Researcher: The target is a DJ-1/PfpI family protein from Erysipelotrichaceae, possibly one domain of it, and the binder is a 70-residue minibinder.

Target: MKKAGVALAPGFEESETLYIVDVLRRCGIVCELTGWSEWVEGAHGVVVKADRLFDENDFSDTILILPGGYDAVDFMLENEALCAHLKERNRRGQWIGAMCAAPAVLDVCGILEGRKFTAYQGYEKKIRAQGFVDDIVVEDGNLITSRGPACAMHFAFAIADRFNETGKSVKKRMLFDHTFPKEGQK

Starting binder: ELTVFEAVRIFRRRLRRSGGRDPVAALASLPPAEIARLRAFYADSDDPFMSDRSRRFYERVFAEYARRQR

Structure prediction before any mutation:
Amino acid sequence: MKKAGVALAPGFEESETLYIVDVLRRCGIVCELTGWSEWVEGAHGVVVKADRLFDENDFSDTILILPGGYDAVDFMLENEALCAHLKERNRRGQWIGAMCAAPAVLDVCGILEGRKFTAYQGYEKKIRAQGFVDDIVVEDGNLITSRGPACAMHFAFAIADRFNETGKSVKKRMLFDHTFPKEGQK
Amino acid sequence: ELTVFEAVRIFRRRLRRSGGRDPVAALASLPPAEIARLRAFYADSDDPFMSDRSRRFYERVFAEYARRQR
């Protein structure tokens, strides 16, 4: 059965993490927060319960998704078990998602080499890989990436579209296309 | 030559392996150019993503590093 895992590292960006989980679940996708402790505090103080603990040897998720957050990326950069897991996912051709600062984790793990990707503004100057593309969402085979917190719904819907065809209907119900105010409104 | 994130990875792994005991030694194990790059990265006051606890931690580490260089 297809399912999504979302990494819940200490210091995670709440907007990115929760929009991904919310959108995927609205699209009927099993989506679980996989954390390094039962309760995890985000970058802005929101405490979230993980659905399960991260297991380096569990490859049952169709996609593993890395949200951003500076502290979360610091945590993930040093995490040898996560890096080993990501390398093996990539070798198997299993899906990997990352947004905002989190593509830096993929870069240090050698996953972005020769690939097209995007990331937070300015990260193309801080990452070894040369394939940066300035788009809201960039897909390259088993890899999907996005930019900053405000891009999180675009990222989530692009992921959902790889699972099923519910995204158009869910976008309508979420008023996704009303992201820009009409002329004269505040 | 290291990217800033490769440097962060090395610093944090060395700190973790030492049980958090000597973060200045972990930092000092990097070339001076990378230490300066890390300092600039963690001191970016226009990007408040970093938690107050983490910010204070890095501030203390860089301050102590500077004291040991005198």

What is the site like?

Modeller: It is largely helical. The target offers acidic Asp71, Asp74, Glu78 and Glu80, nonpolar Leu77, Ala104 and Val108, aromatic Tyr70, Tyr120 and Tyr123, and basic Lys126 and Arg128. All structures and binding effects here are computed, not measured.

Researcher: What does F5Q do? In the binder's first helix, Phe5 rests against target Leu77, Ala104, Tyr123 and Lys126.

Modeller: It ranks far lower than the start, with no reliable placement of the binder. A polar amide probably cannot replace the ring in this mostly nonpolar pocket.

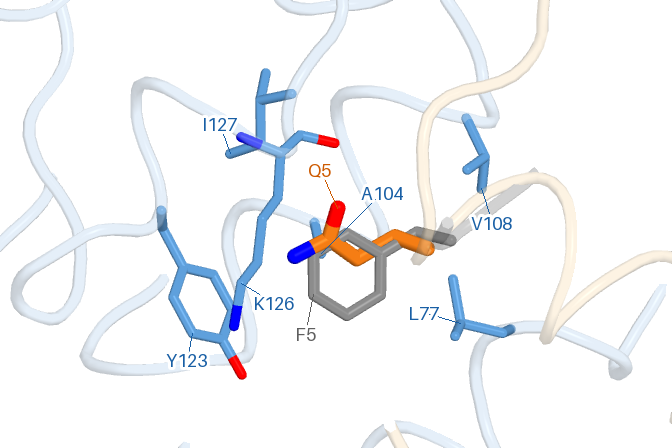
F5Q overlaid on the earlier pose near Leu77, Ala104 and Tyr123, with the old side chain gray, the new orange and target residues blue. The close-ups each come from a single predicted structure, whose polar contacts are dashed; the text goes by what most predictions agree on, which may be fewer bonds.

Researcher: And R9Y? On the same helix, Arg9 touches target Leu77 and Val108 and hydrogen-bonds to the Val108 backbone.

Modeller: That is expected to reduce affinity. Tyrosine touches both residues but lacks the hydrogen bond, a likely cause. Binder Arg13 and Arg16 also lose polar links to target Glu78.

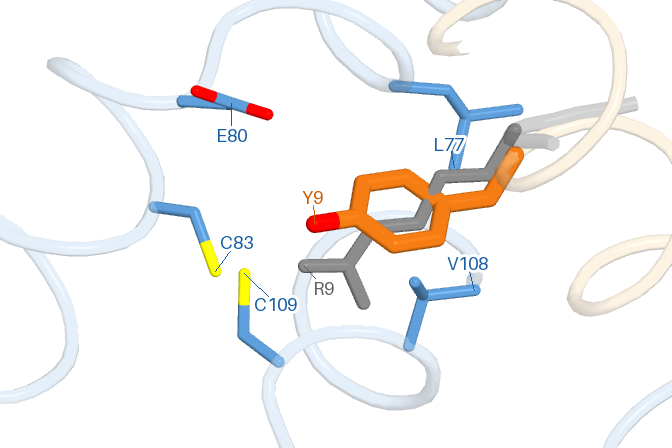
R9Y beside target Leu77 and Val108.

Researcher: What about R9Y/F49L? The binder's loop residue Phe49 lies against target Tyr70 and Tyr120.

Modeller: The pair scores far below the start. Leu49 keeps both partners and adds target Cys100 and Tyr123, while Tyr9 again lacks the hydrogen bond. The drop exceeds that of R9Y alone, so leucine may fit poorly despite its added contacts.

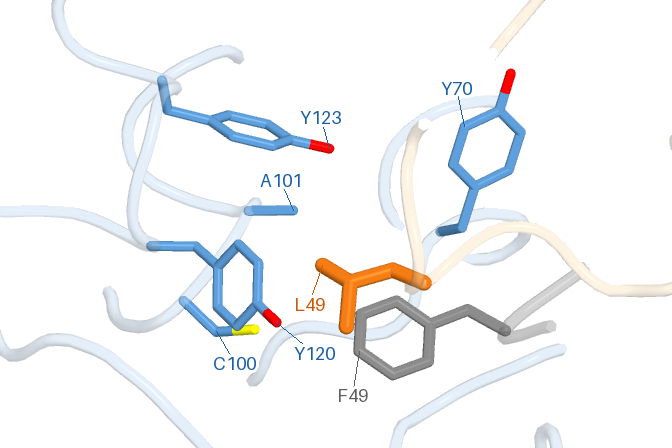
F49L among target Tyr70, Cys100, Tyr120 and Tyr123.

Researcher: In that loop, Asp47 touches target Tyr70. How does D47A fare?

Modeller: It ranks about level, so the start remains the incumbent. Alanine still reaches Tyr70, suggesting the carboxylate contributes little.

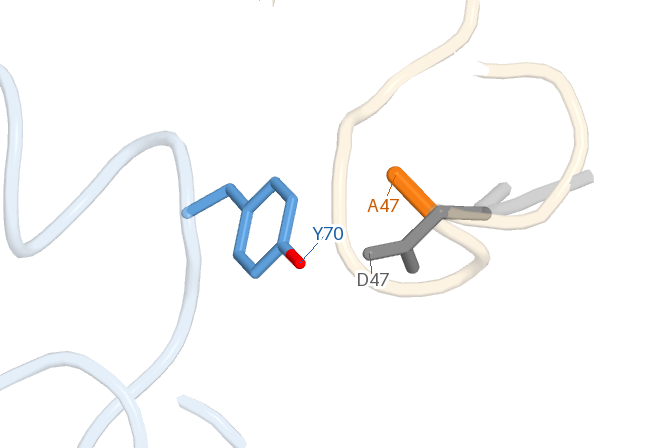
D47A next to target Tyr70.

Researcher: What if F5E puts an acid where Phe5 meets target Leu77, Ala104, Tyr123 and Lys126?

Modeller: It is predicted to destabilize the complex severely, leaving the binding mode uncertain. Even with Lys126 nearby, burying a charge in place of the ring is probably costly.

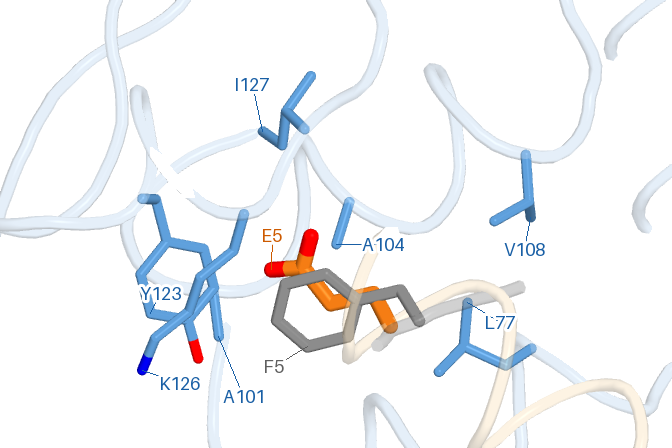
F5E overlaid on the earlier pose near target Leu77, Tyr123 and Lys126.

Researcher: In the first helix, Arg12 forms a salt bridge with target Glu78 and a hydrogen bond to the Asp74 backbone. What of R12Q?

Modeller: Predicted affinity is essentially unchanged, and it is not kept. Glutamine touches both acids and hydrogen-bonds to Asp74, so the salt bridge seems dispensable.

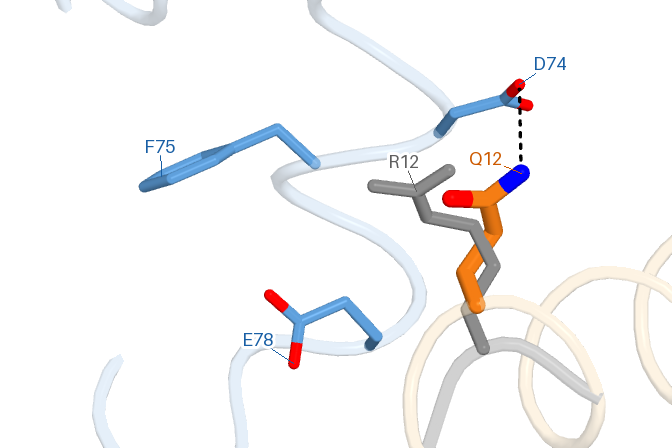
R12Q beside target Asp74 and Glu78.

Researcher: How about F49M, replacing the ring that contacts target Tyr70 and Tyr120?

Modeller: It scores on a par with the incumbent, which stays. Methionine holds both contacts and adds target Cys100. Its flexible chain may adapt to the space the ring filled.

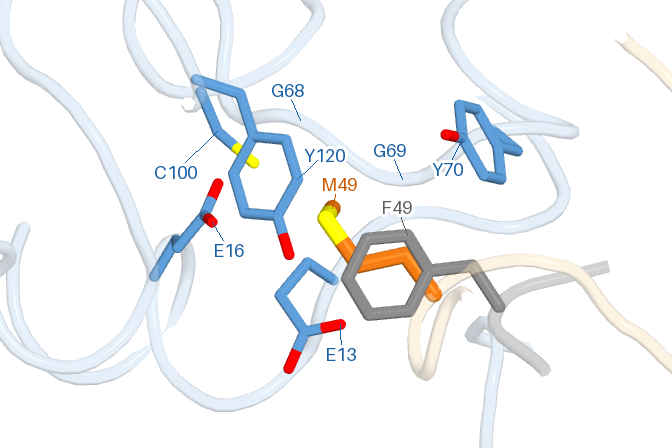
F49M among target Tyr70, Cys100 and Tyr120.

Researcher: Just before the first helix, Thr3 leans on target Arg128. What happens with T3I?

Modeller: The design ranks lower. Isoleucine still touches Arg128, but binder Glu1 loses its backbone hydrogen bond to that residue. The larger side chain may shift the binder's tip.

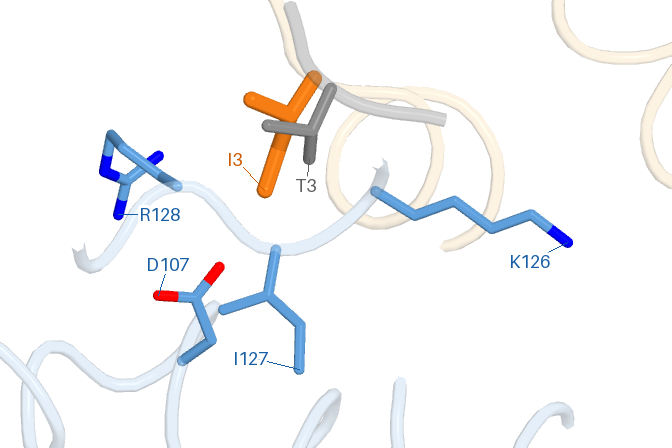
T3I near target Ile127 and Arg128.

Researcher: And T3V/V4Y? Thr3 contacts target Arg128, while Val4, in the helix, contacts target Lys126.

Modeller: A large loss of affinity is expected, and no dependable pose emerges. Losing threonine's hydroxyl or adding tyrosine's bulk could be responsible, but the two cannot be separated.

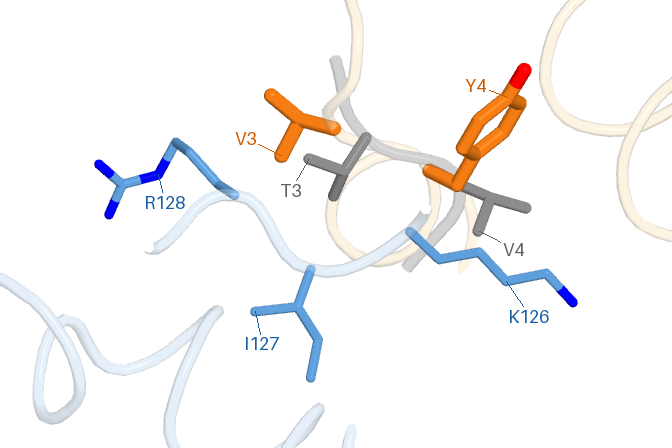
T3V/V4Y near target Lys126, Ile127 and Arg128.

Researcher: Take E6D/R9L. Helical Glu6 pairs with target Arg128 but sits near the like-charged Asp107, and Arg9 grips target Leu77 and Val108.

Modeller: This scores below the incumbent. Asp6 keeps the salt bridge and escapes Asp107, while Leu9 abandons arginine's contacts and touches only target Glu78. The missing Val108 hydrogen bond is again a suspect, though neither substitution is isolated.

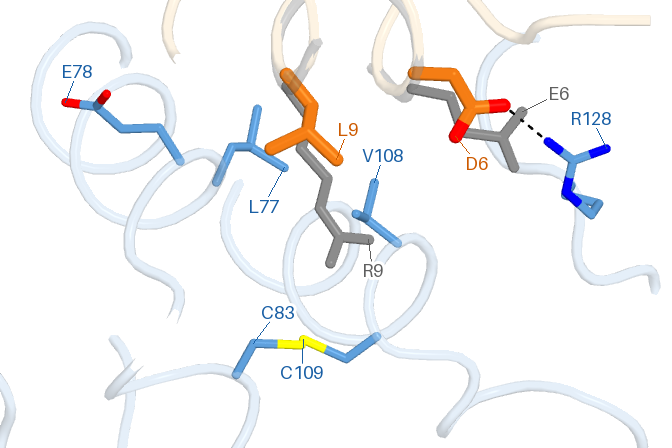
E6D/R9L near target Leu77, Glu78, Val108 and Arg128.

Researcher: What does R12E do, given Arg12's bonds to target Asp74 and Glu78?

Modeller: It ranks much lower, and the binder has no trustworthy position. Since neutral glutamine is tolerated, repulsion from those two acids is the likely reason.

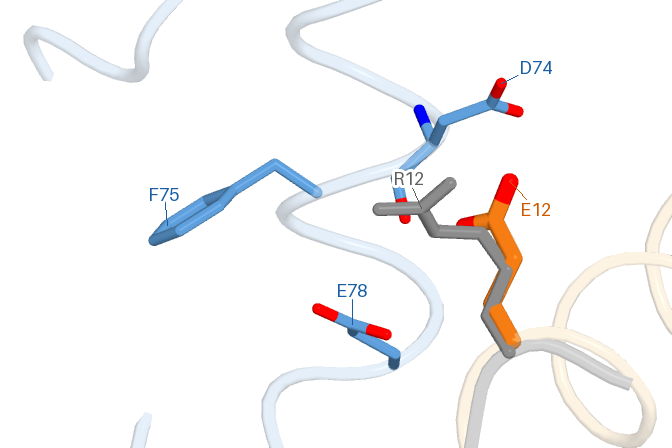
R12E overlaid on the earlier pose near target Asp74 and Glu78.

Researcher: Val8, also in the first helix, touches target Leu77. What about V8K?

Modeller: The ranking hardly moves, so the start stands. Lysine keeps Leu77 and forms a salt bridge with target Asp74, but binder Tyr58 loses its hydrogen bond to that acid. The changes may cancel.

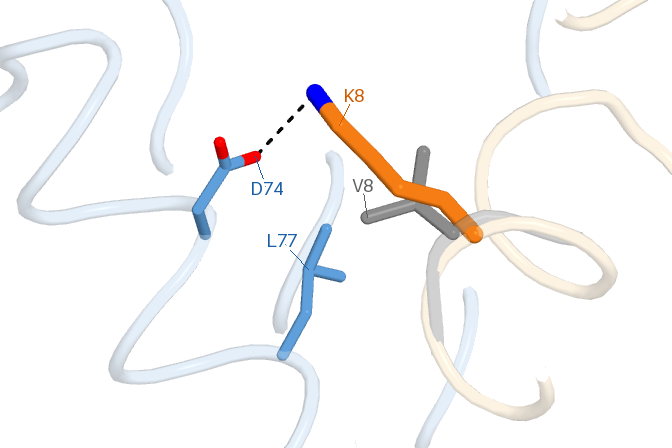
V8K beside target Asp74 and Leu77.

Researcher: Consider R9F/R13V. Arg9 bonds to the target's Val108 backbone. One turn along, Arg13 bonds to its Glu78 backbone and pairs with Glu80.

Modeller: Together they are predicted to destabilize the complex. Both new residues still touch their old neighbours, but those hydrogen bonds and the salt bridge vanish. Nonpolar contact seems insufficient, though each substitution's share is unknown.

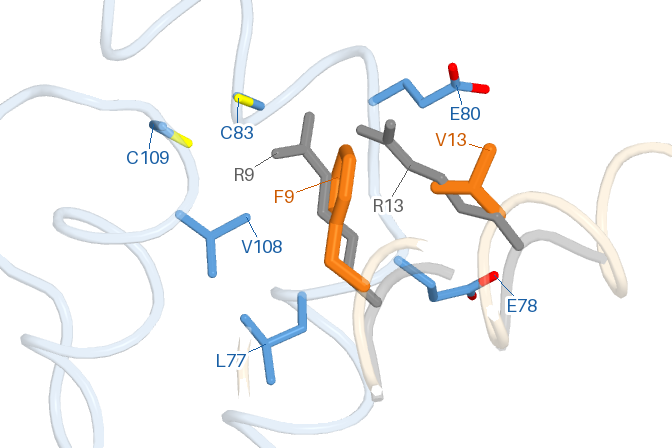
R9F/R13V near target Leu77, Glu78, Glu80 and Val108.

Researcher: And V4K/F49V, where Val4 meets target Lys126 and Phe49 meets target Tyr70 and Tyr120?

Modeller: It scores far below the incumbent, without a well-defined docking arrangement. Lys4 might repel Lys126, or Val49 might be too short to reach the tyrosines. Either could explain it.

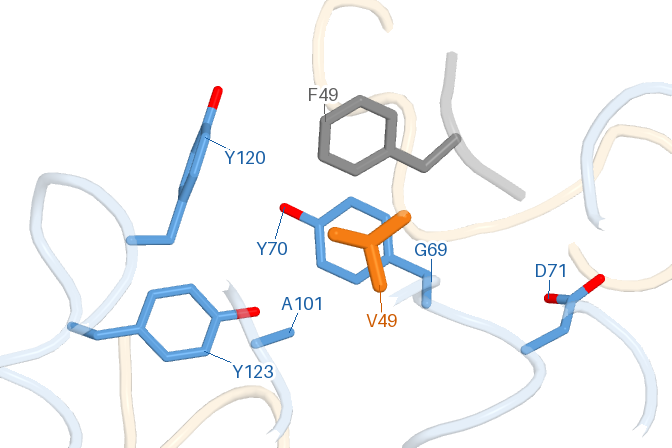
F49V overlaid on the earlier pose near target Tyr70 and Tyr120.

Researcher: In the binder's third helix, Phe41 sits against target Tyr70. How does F41H fare?

Modeller: It is expected to enhance affinity and becomes the incumbent. Histidine preserves the contact and adds a hydrogen bond to Tyr70. A polar ring plausibly suits this partner, although binder Arg16 loses its salt bridge to target Glu78.

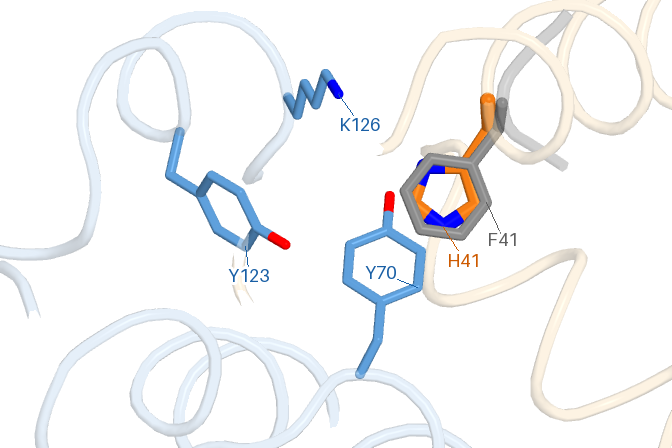
F41H near target Tyr70, Tyr123 and Lys126.

Researcher: On that design, what does P48D/M50R do? Both are loop positions: Pro48 has no steady partner, and Met50 touches target Tyr70.

Modeller: The pair ranks higher than the incumbent and is kept. Arg50 retains Tyr70 and forms salt bridges with target Asp71 and Asp74, while Asp48 only grazes target His44. Binder Phe49 gains a backbone-to-backbone hydrogen bond with Tyr70, though His41 loses touch with that residue. Charge pairing is a plausible explanation, but removing proline may also reshape the loop, so neither substitution gets sole credit.

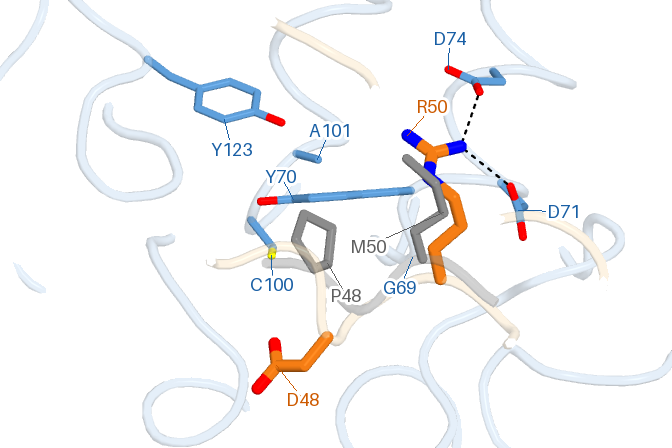
P48D/M50R near target Tyr70, Asp71 and Asp74.

Researcher: Which design is best overall?

Modeller: The one carrying F41H/P48D/M50R. It ranks far higher than the start, with a confidently predicted interface.

Final binder: ELTVFEAVRIFRRRLRRSGGRDPVAALASLPPAEIARLRAHYADSDDDFRSDRSRRFYERVFAEYARRQR

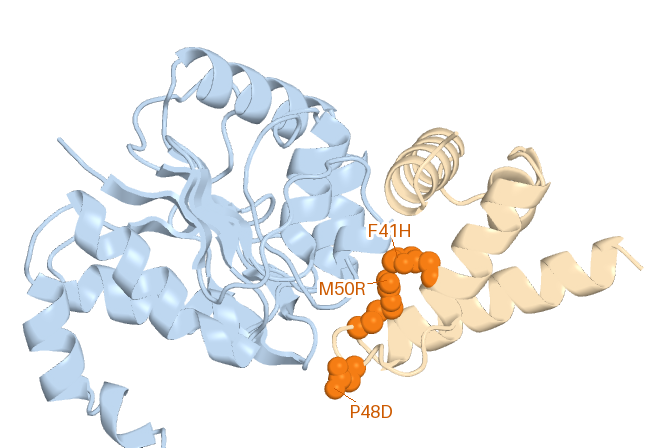
The final complex, with the target pale blue, the binder pale orange and side chains differing from the start as orange spheres.

Researcher: What does this target want from a binder?

Modeller: The predictions favor two nonpolar anchors: Phe5 in the pocket of target Leu77, Ala104 and Tyr123, and phenylalanine or methionine at binder position 49, against target Tyr70 and Tyr120. Around them, they favor arginines: Arg9 for the target's Val108 backbone and, less certainly, Arg13 for its Glu78 and Glu80, and Arg50, introduced with Asp48, for its Asp71 and Asp74.

On the binder, Thr3 is preferred to isoleucine, and histidine helps at 41, although its hydrogen bond does not persist. Position 8 tolerates lysine, 12 glutamine and 47 alanine. The predictions argue against glutamine or glutamate at 5, an acid at 12, trading Arg9 for aromatic or nonpolar residues, and probably leucine at 49.